# Designing a nanobody against a DUF600 protein

The starting design is a 117-residue nanobody that sits across a helix and a neighboring strand of its target, a DUF600 family protein from Anaeromicropila populeti. All structures and binding effects here are computed, so experiments might disagree.

Target sequence, possibly one domain of the protein: MVKESRLSKFYKDIAEKVDSIIPVEWSQLAVYAEIEEKASVSFYFYSTYDSKIYECYSIPKEFGVSEEEYQSIMEDLLDLNSSMREEFIEEEEKPFTKYVFLLDSKWNYKMEFKYAKDDEESNLERVLLWEWEDFD

Starting nanobody: QVQLVESGGGLVQAGGSLRLSCAASGIAIEDLIMAWYRQDPGKQRALVARILTSGSIFYDDSVKGRFTISRDNAKNTVHLQMNSLKPEDTAVYYCNAHDFDAQTSYWGQGTQVTVSS

The two are predicted to dock like this:
């Protein structure tokens, strides 16, 4: 079994990477990742600056963050996800194929791992509606 | 027992400066997210400044360029340097420490800052 202290370190690293490229105050964010044949990661955040929801890929255009910086952070997230999955494999535990990670402005988090057997396709709206609640 | 103790508050005229200090005991702040919050009467506490374990810093727009948060891991203290103070900065200021791994926050008792016009 992967130790909770090891997983918590990955969660903190993911949270800090995502926070590092969000250039405005946010109240909630959700990270969605898939790690199958082709790995992917994306996230959404609620901006308190203008009371809008943004998808990660809009950050360079909407806030003037360089494409190079954005891509570097997204690549780091993919590397973190791969390293975290490797911990499951090394501990001979069934490795996740997807996850949803929620973080609020007080830095409380909720992580949900999903597995191949549980591979239901869900759009980003469904993830936001289902997983998103105030942690207050 | 974890304890956060704020100091450095007081009465100051507009345009003046104050330096708030937060001394932590019972826990090392090195691995904690440290922050200063303010509370106005009848309102919820609002984030003023936060410093992550990585050293990344956030400031509320109303204090950018005037306030500086800093952490001294060796002395187990966090500071808020408050310059160019305005009457609107009058509030009780709280030190907050958040342990991400434990998902636990600790709060100080607060220190009053009063800025007279």
């Amino acid at each position: 079994m992967v130790k909770e202290s090891r997983l918590s370190k990955f969660y903190k690293d993911i949270a800090e990477k995502v926070d590092s490229i969000i250039p405005v105050e946010w109240s909630q964010l959700a990270v969605y990742a898939e790690i199958e044949e082709k790995a992917s990661v994306s996230f959404y955040f609620y901006s308190t600056y203008d009371s809008k929801i943004y998808e990660c890929y809009s950050i360079p255009k909407e806030f003037g963050v360089s494409e190079e910086e954005y891509q570097s952070i997204m690549e780091d997230l993919l590397d973190l996800n791969s390293s975290m999955r490797e911990e499951f494999i090394e501990e001979e535990e069934k490795p996740f194929t997807k996850y949803v990670f929620l973080l609020d402005s007080k830095w409380n988090y909720k992580m949900e791992f999903k597995y191949a057997k549980d591979d239901e396709e869900s759009n980003l709206e469904r993830v936001l509606l289902w997983e998103w609640e105030d942690f207050d | 027992q974890v304890q956060l103790v704020e100091s450095g508050g007081g009465l100051v005229q507009a345009g003046g400066s104050l330096r708030l200090s937060c001394a932590a005991s019972g826990i090392a702040i090195e691995d904690l997210i440290m922050a200063w919050y303010r509370q106005d009467p009848g309102k919820q506490r609002a984030l003023v400044a936060r410093i992550l374990t990585s050293g990344s810093i956030f400031y509320d727009d109303s204090v950018k360029g005037r306030f500086t948060i800093s952490r001294d891991n060796a002395k187990n203290t966090v500071h808020l340097q408050m310059n160019s103070l305005k009457p609107e900065d009058t509030a009780v200021y709280y030190c907050n420490a958040h342990d991400f791994d434990a998902q636990t926050s600790y709060w100080g008792q607060g220190t009053q800052v009063t800025v007279s016009s």

Numbering is sequential along each chain, without an antibody scheme. The binder's I33 in CDR1, L52 in CDR2, and H98 and F100 in CDR3 gather around the target's strand residue W107. Other CDR3 contacts reach target S8, Y11 and K12 on the helix and Y109 on the strand, while CDR2 meets target E16 and E25.

Each trial makes one substitution in the template, the best design so far, and is compared with it.

## D31N

Problem: What does D31N, in the binder's CDR1, do to the complex?

Solution: The modelled interaction is essentially unchanged. Neither aspartate nor its neutral counterpart keeps a steady contact with the target. Binder D101 gains a salt bridge with target K12, without evident benefit, and the template keeps D31.

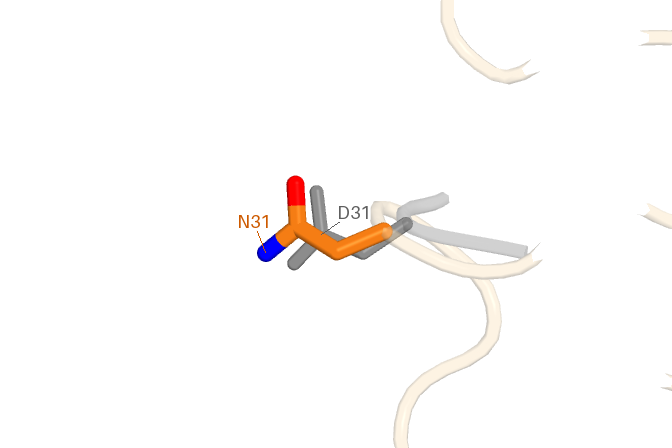
D31N has no target residue near enough to draw; close-ups show the old side chain in gray, the new one in orange and target residues in blue. In every panel, a dashed line is a polar contact in that particular model; the description keeps to bonds found in a majority of the models.

## A28S

Problem: How does the design respond to A28S, also in CDR1?

Solution: Predicted stability stays about level. Neither residue makes lasting contact with the target, so the added hydroxyl has no partner there. Binder D101 now rests against target S8, but the template stays as it is.

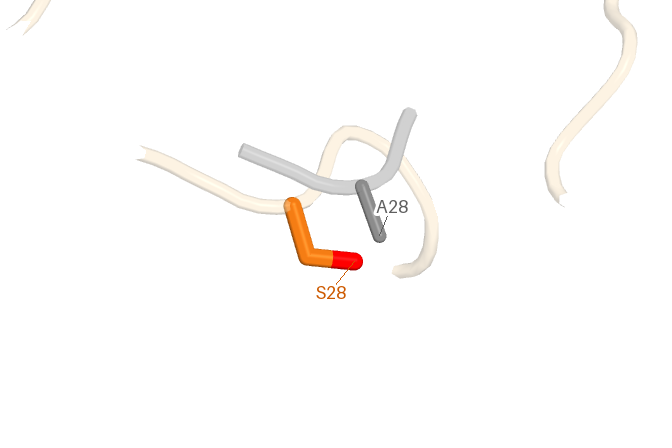
A28S, with no target residue near enough to draw.

## Q103L

Problem: What follows from Q103L in CDR3?

Solution: It is predicted to destabilize the complex greatly. Glutamine both lies against target Y109 and hydrogen-bonds to its backbone. Leucine preserves the touch but cannot make the bond, which suggests that this stretch of strand needs a polar partner. Q103 stays.

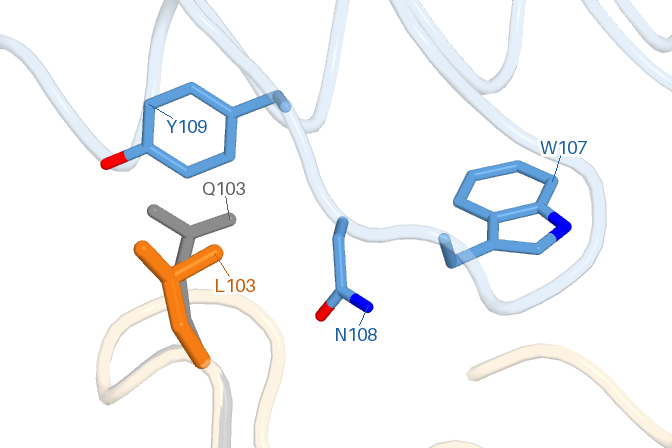
Q103L beside target W107, N108 and Y109.

## L52T

Problem: How does L52T in CDR2 affect the interaction?

Solution: The modelled interaction gets stronger. Threonine touches target E16 and W107, as leucine does, but the contacts around it shift. Binder R50 settles against W107, and binder T53 meets E16 and bonds to it through the backbone. Meanwhile, binder H98 loses its hydrogen bonds to the backbone of target K106 and W107, and Q103 its bond to Y109.

The smaller side chain probably lets CDR2 sit closer to the helix, outweighing those losses. L52T enters the template.

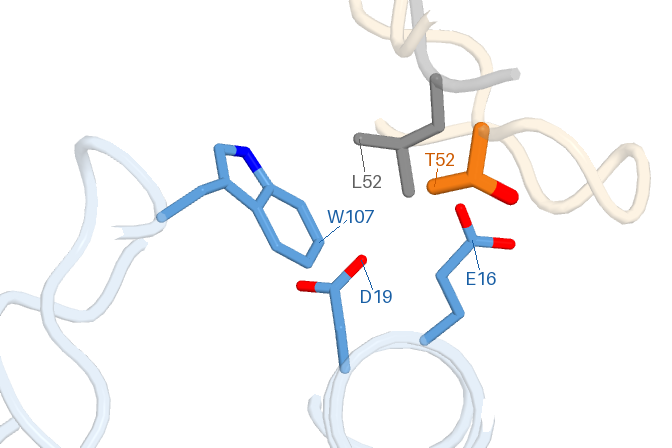
L52T among target E16, D19 and W107.

## H98F

Problem: What is the effect of H98F in CDR3?

Solution: Predicted binding hardly moves. Both rings lean on target W107. In this template, histidine appears to serve mainly as a flat surface, which phenylalanine also supplies. H98 is retained.

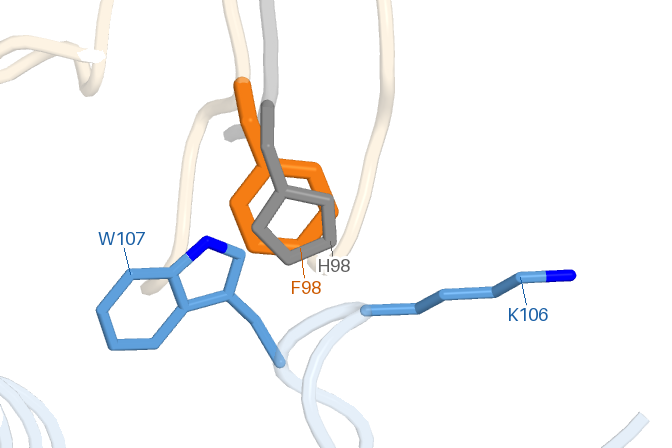
H98F near target K106 and W107.

## F100L

Problem: How does the complex fare with F100L in CDR3?

Solution: The modelled interaction becomes far weaker. Phenylalanine nestles among target Y11, K12, A15, W107 and Y109, where helix meets strand. With leucine, the nanobody cannot be placed reliably, so its contacts are unknown. A smaller, nonaromatic side chain may fill this site poorly. F100 stays.

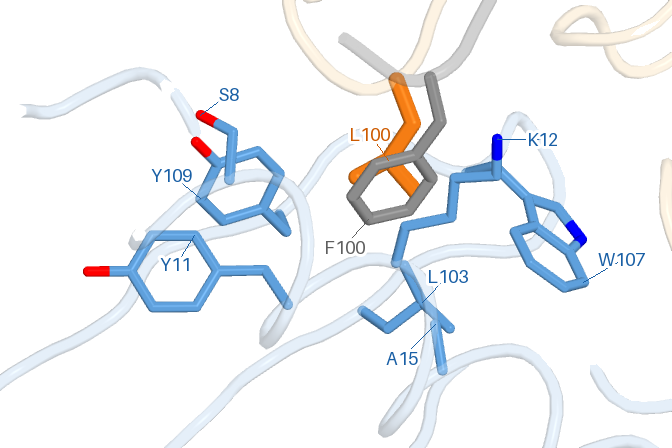
F100L with target Y11, K12, A15, L103, W107 and Y109.

## Q103Y

Problem: What happens with Q103Y in CDR3?

Solution: A large destabilization is predicted. In the current template, glutamine hydrogen-bonds to the backbone of target W107 and touches Y109. Tyrosine lies against N108 and Y109 without that bond, and binder S56 loses contact with target S20. As with leucine, surface contact seems a poor replacement for an amide that can pair with the backbone. The template keeps Q103.

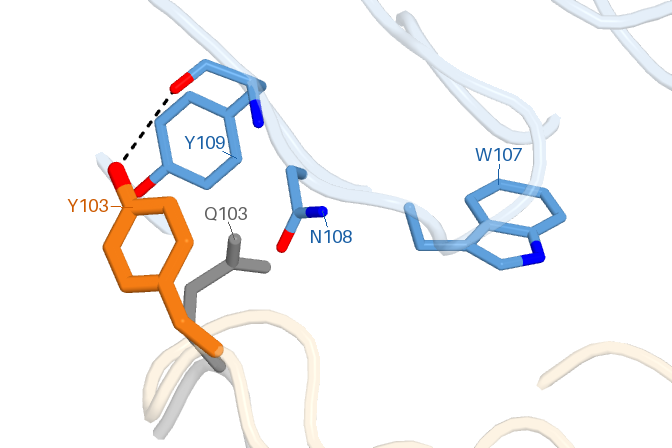
Q103Y alongside target W107, N108 and Y109.

## S54L

Problem: What does S54L in CDR2 change?

Solution: The complex is predicted to be about as stable as before. Serine bonds to target E16 through both its backbone and its hydroxyl. Leucine keeps the backbone bond and trades the other for contact with E16 and K17, apparently an even exchange. S54 remains.

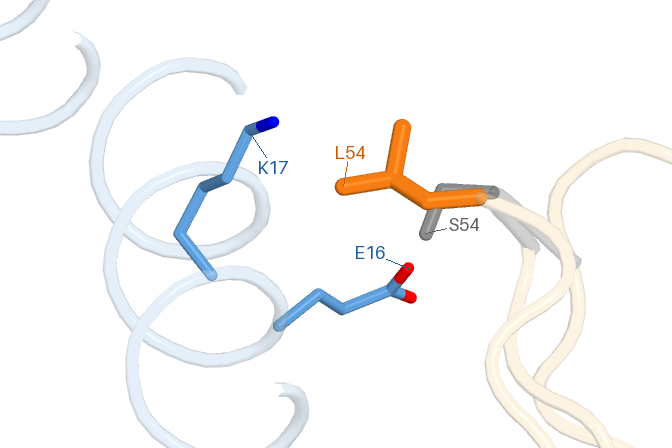
S54L next to target E16 and K17.

## D101H

Problem: How does D101H in CDR3 alter the design?

Solution: The modelled interaction gets weaker. Histidine keeps aspartate's hydrogen bond to target S8 and also presses against that residue. Binder D31 gains a salt bridge with target K12, while H98 and Q103 regain bonds to the backbone of target W107 and Y109, respectively. These gains leave the decline unexplained. The substitution is dropped.

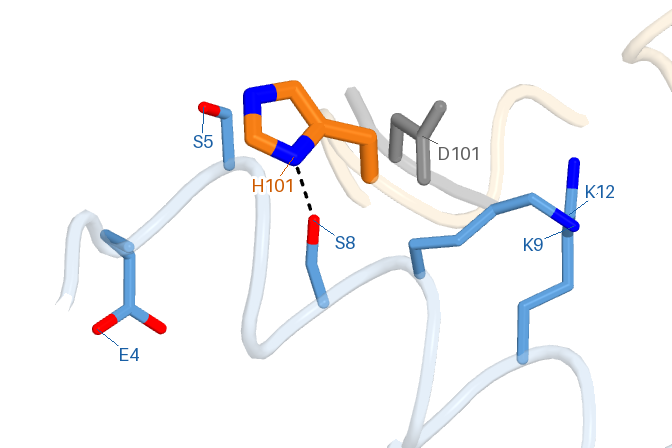
D101H near target S5, S8, K9 and K12.

## T52H

Problem: What comes of T52H in CDR2?

Solution: This substitution is predicted to destabilize the complex. Histidine still touches target E16 and W107, but binder R50 loses both its salt bridge with target D19 and its contact with W107, and T53 loses its backbone bond to E16. The CDR3 bonds to the target backbone seen with leucine return. A larger residue here seems to undo the closer seating of CDR2, and T52 stays.

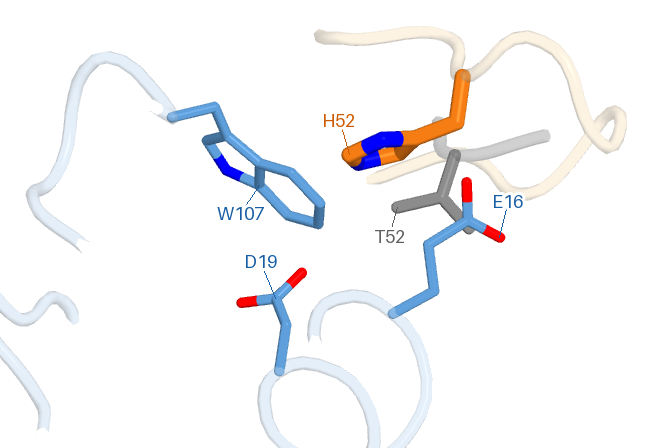
T52H among target E16, D19 and W107.

## F100R

Problem: What does F100R do in CDR3?

Solution: Predicted stability falls sharply. Phenylalanine's snug position between helix and strand gives way to an uncertain placement of the whole nanobody. A charged side chain is plausibly ill suited to these largely nonpolar surroundings, especially beside the target's positive K12. The template is unchanged.

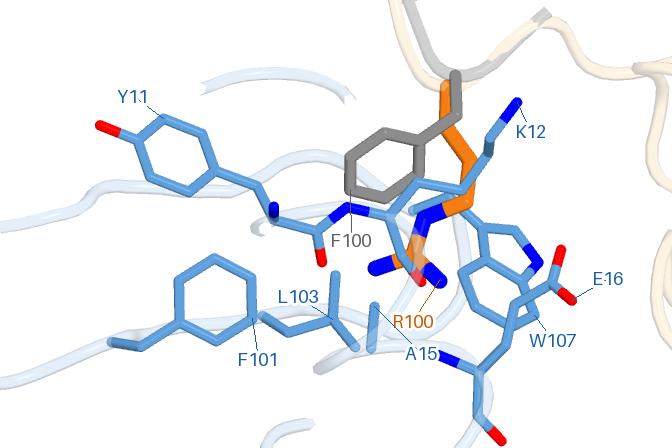
F100R, laid onto the template's pose, with target Y11, K12, A15, E16 and W107.

## T53D

Problem: How does T53D in CDR2 play out?

Solution: The modelled interaction weakens. Threonine rests against target E16 and bonds to it through backbone and side chain. Aspartate instead forms a salt bridge with target K12 and brings its negative charge close to E16. Binder T52 loses contact with E16, S54 its backbone bond, and S56 its contact with target S20.

Repulsion probably loosens CDR2 more than the salt bridge and some regained CDR3 hydrogen bonds can offset. T53 is kept.

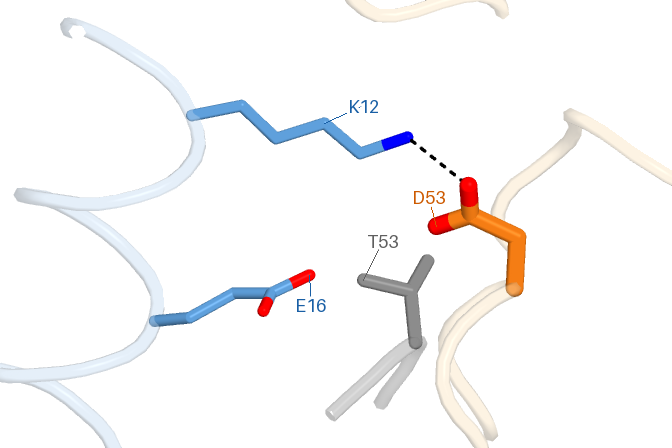
T53D beside target K12 and E16.

## R50W

Problem: What is the result of R50W in CDR2?

Solution: The complex is predicted to be much less stable. Arginine forms a salt bridge with target D19 and lies against W107. Tryptophan hydrogen-bonds to D19 and touches D19, W26 and W107, while binder T53 no longer rests against target E16. CDR3 regains bonds to the strand, but the lost charge pairing, perhaps together with the ring's bulk, seems to matter more. R50 stays.

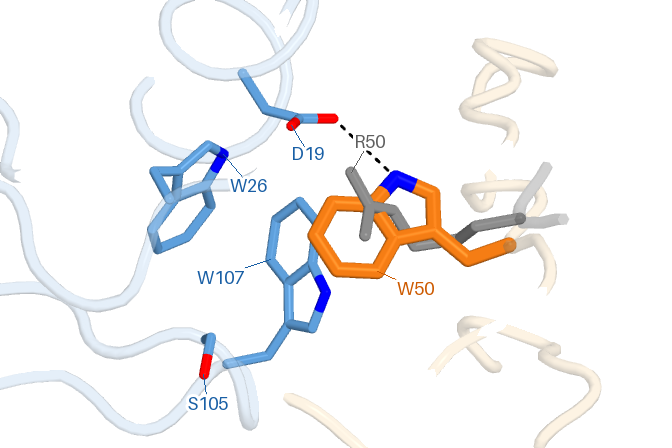
R50W with target D19, W26, S105 and W107.

## T53P

Problem: How does the interface respond to T53P in CDR2?

Solution: The modelled interaction gets much weaker. Proline has neither a hydroxyl nor a backbone NH, and it only grazes target E16, where threonine is hydrogen-bonded. Binder T52, S54 and S56 also lose contacts with the helix, despite new bonds from S56 to target D19 and from H98 to the W107 backbone. Together with T53D, this suggests that position 53 must donate hydrogen bonds to E16. The template retains threonine.

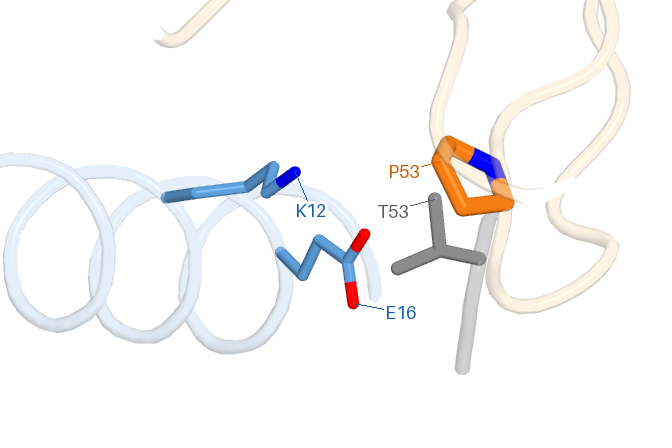
T53P near target K12 and E16.

## T52D

Problem: What does T52D in CDR2 mean for the complex?

Solution: It is predicted to be heavily destabilizing. Aspartate still touches target E16 but leaves W107, and it places a negative charge near both E16 and D19. Binder S54 loses its bonds to E16 and T53 stops resting against it, although CDR3 recovers bonds to the strand. Small size is apparently not enough beside this acidic patch when the charge repels. T52 remains.

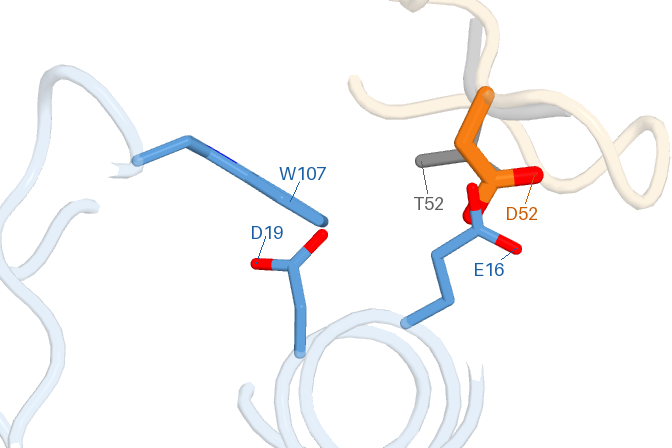
T52D among target E16, D19 and W107.

## H98L

Problem: How does H98L in CDR3 compare with the template?

Solution: The modelled interaction is weaker. Leucine touches target W107 just as histidine does, so the contacts alone do not account for the difference. Since phenylalanine is tolerated, a flat ring may suit the tryptophan better than a branched chain. H98 stays.

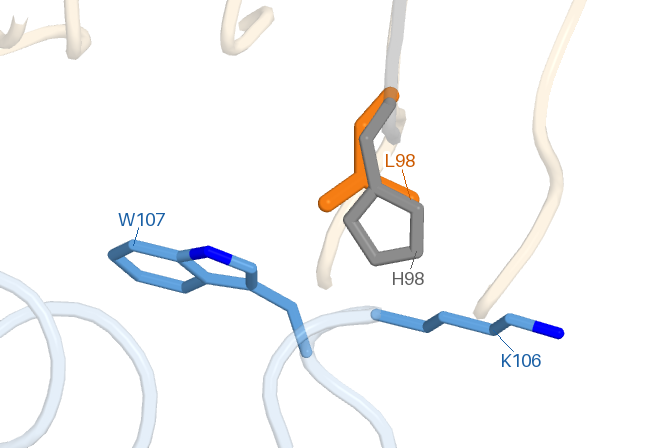
H98L near target K106 and W107.

## F100Y

Problem: What happens with F100Y in CDR3?

Solution: Predicted binding drops steeply. Tyrosine adds only a hydroxyl to the ring lodged among target Y11, K12, A15, W107 and Y109, yet no dependable arrangement of the complex emerges. The site may lack room or a partner for that group. With leucine and arginine also disfavored, both shape and nonpolar character appear to count. F100 is retained.

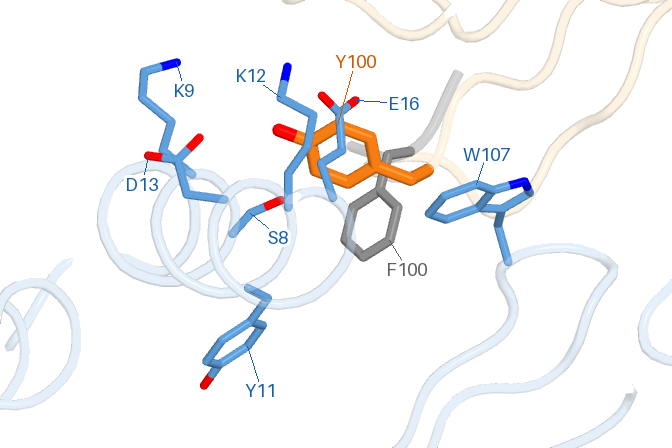
F100Y, overlaid on the template's pose, with target Y11, K12, E16 and W107.

## D101V

Problem: What is the effect of D101V in CDR3?

Solution: It is predicted to stabilize the complex. Valine gives up aspartate's hydrogen bond to target S8 and nestles against S8 and K9. Binder F100 now also reaches target L103, and D31 forms a salt bridge with target K12, while T52 loses contact with W107.

That salt bridge also appears with the disfavored D101H, so it is unlikely to be the whole explanation. A compact nonpolar residue may fit the helix better and let F100 settle deeper. D101V joins the template.

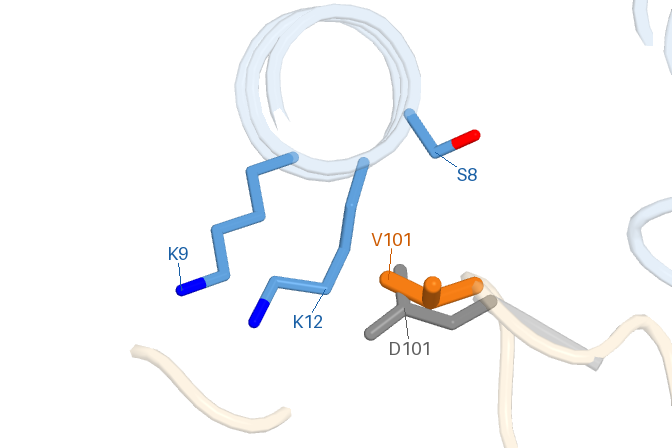
D101V beside target S8, K9 and K12.

## The resulting design

The best design overall carries L52T/D101V. Its modelled interaction is far stronger than that of the starting nanobody, and its interface is predicted with confidence.

Final sequence: QVQLVESGGGLVQAGGSLRLSCAASGIAIEDLIMAWYRQDPGKQRALVARITTSGSIFYDDSVKGRFTISRDNAKNTVHLQMNSLKPEDTAVYYCNAHDFVAQTSYWGQGTQVTVSS

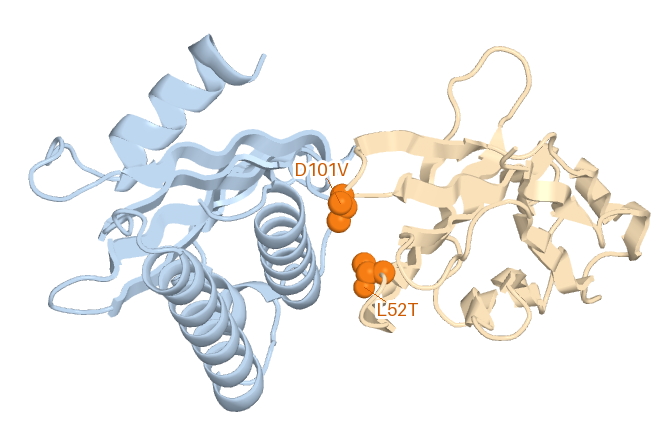
The whole final complex, with the target in pale blue, the binder in pale orange and the substituted side chains as orange spheres.

## What this target wants

The predictions favor phenylalanine at binder position 100, between the target's helix and strand. Around it, they favor a compact nonpolar residue at 101, an aromatic ring at 98 against target W107, and glutamine at 103 to bond with the target backbone.

Facing the acidic target residues E16 and D19, they favor arginine at binder position 50, a small uncharged residue at 52, and threonine at 53 as a hydrogen-bond donor. Position 54 accepts serine or leucine, both of which keep the backbone bond to E16. The CDR1 substitutions at 28 and 31 make little predicted difference, though D31 is varied only before it pairs with target K12.

The same predictions argue against negative charge at 52 or 53, bulk at 52, proline at 53, and trading the salt bridge at 50 or the backbone pairing at 103 for surface contact. Even close relatives of F100 are disfavored. Added contacts alone are a poor guide, since several variants gain them while their modelled interaction gets weaker.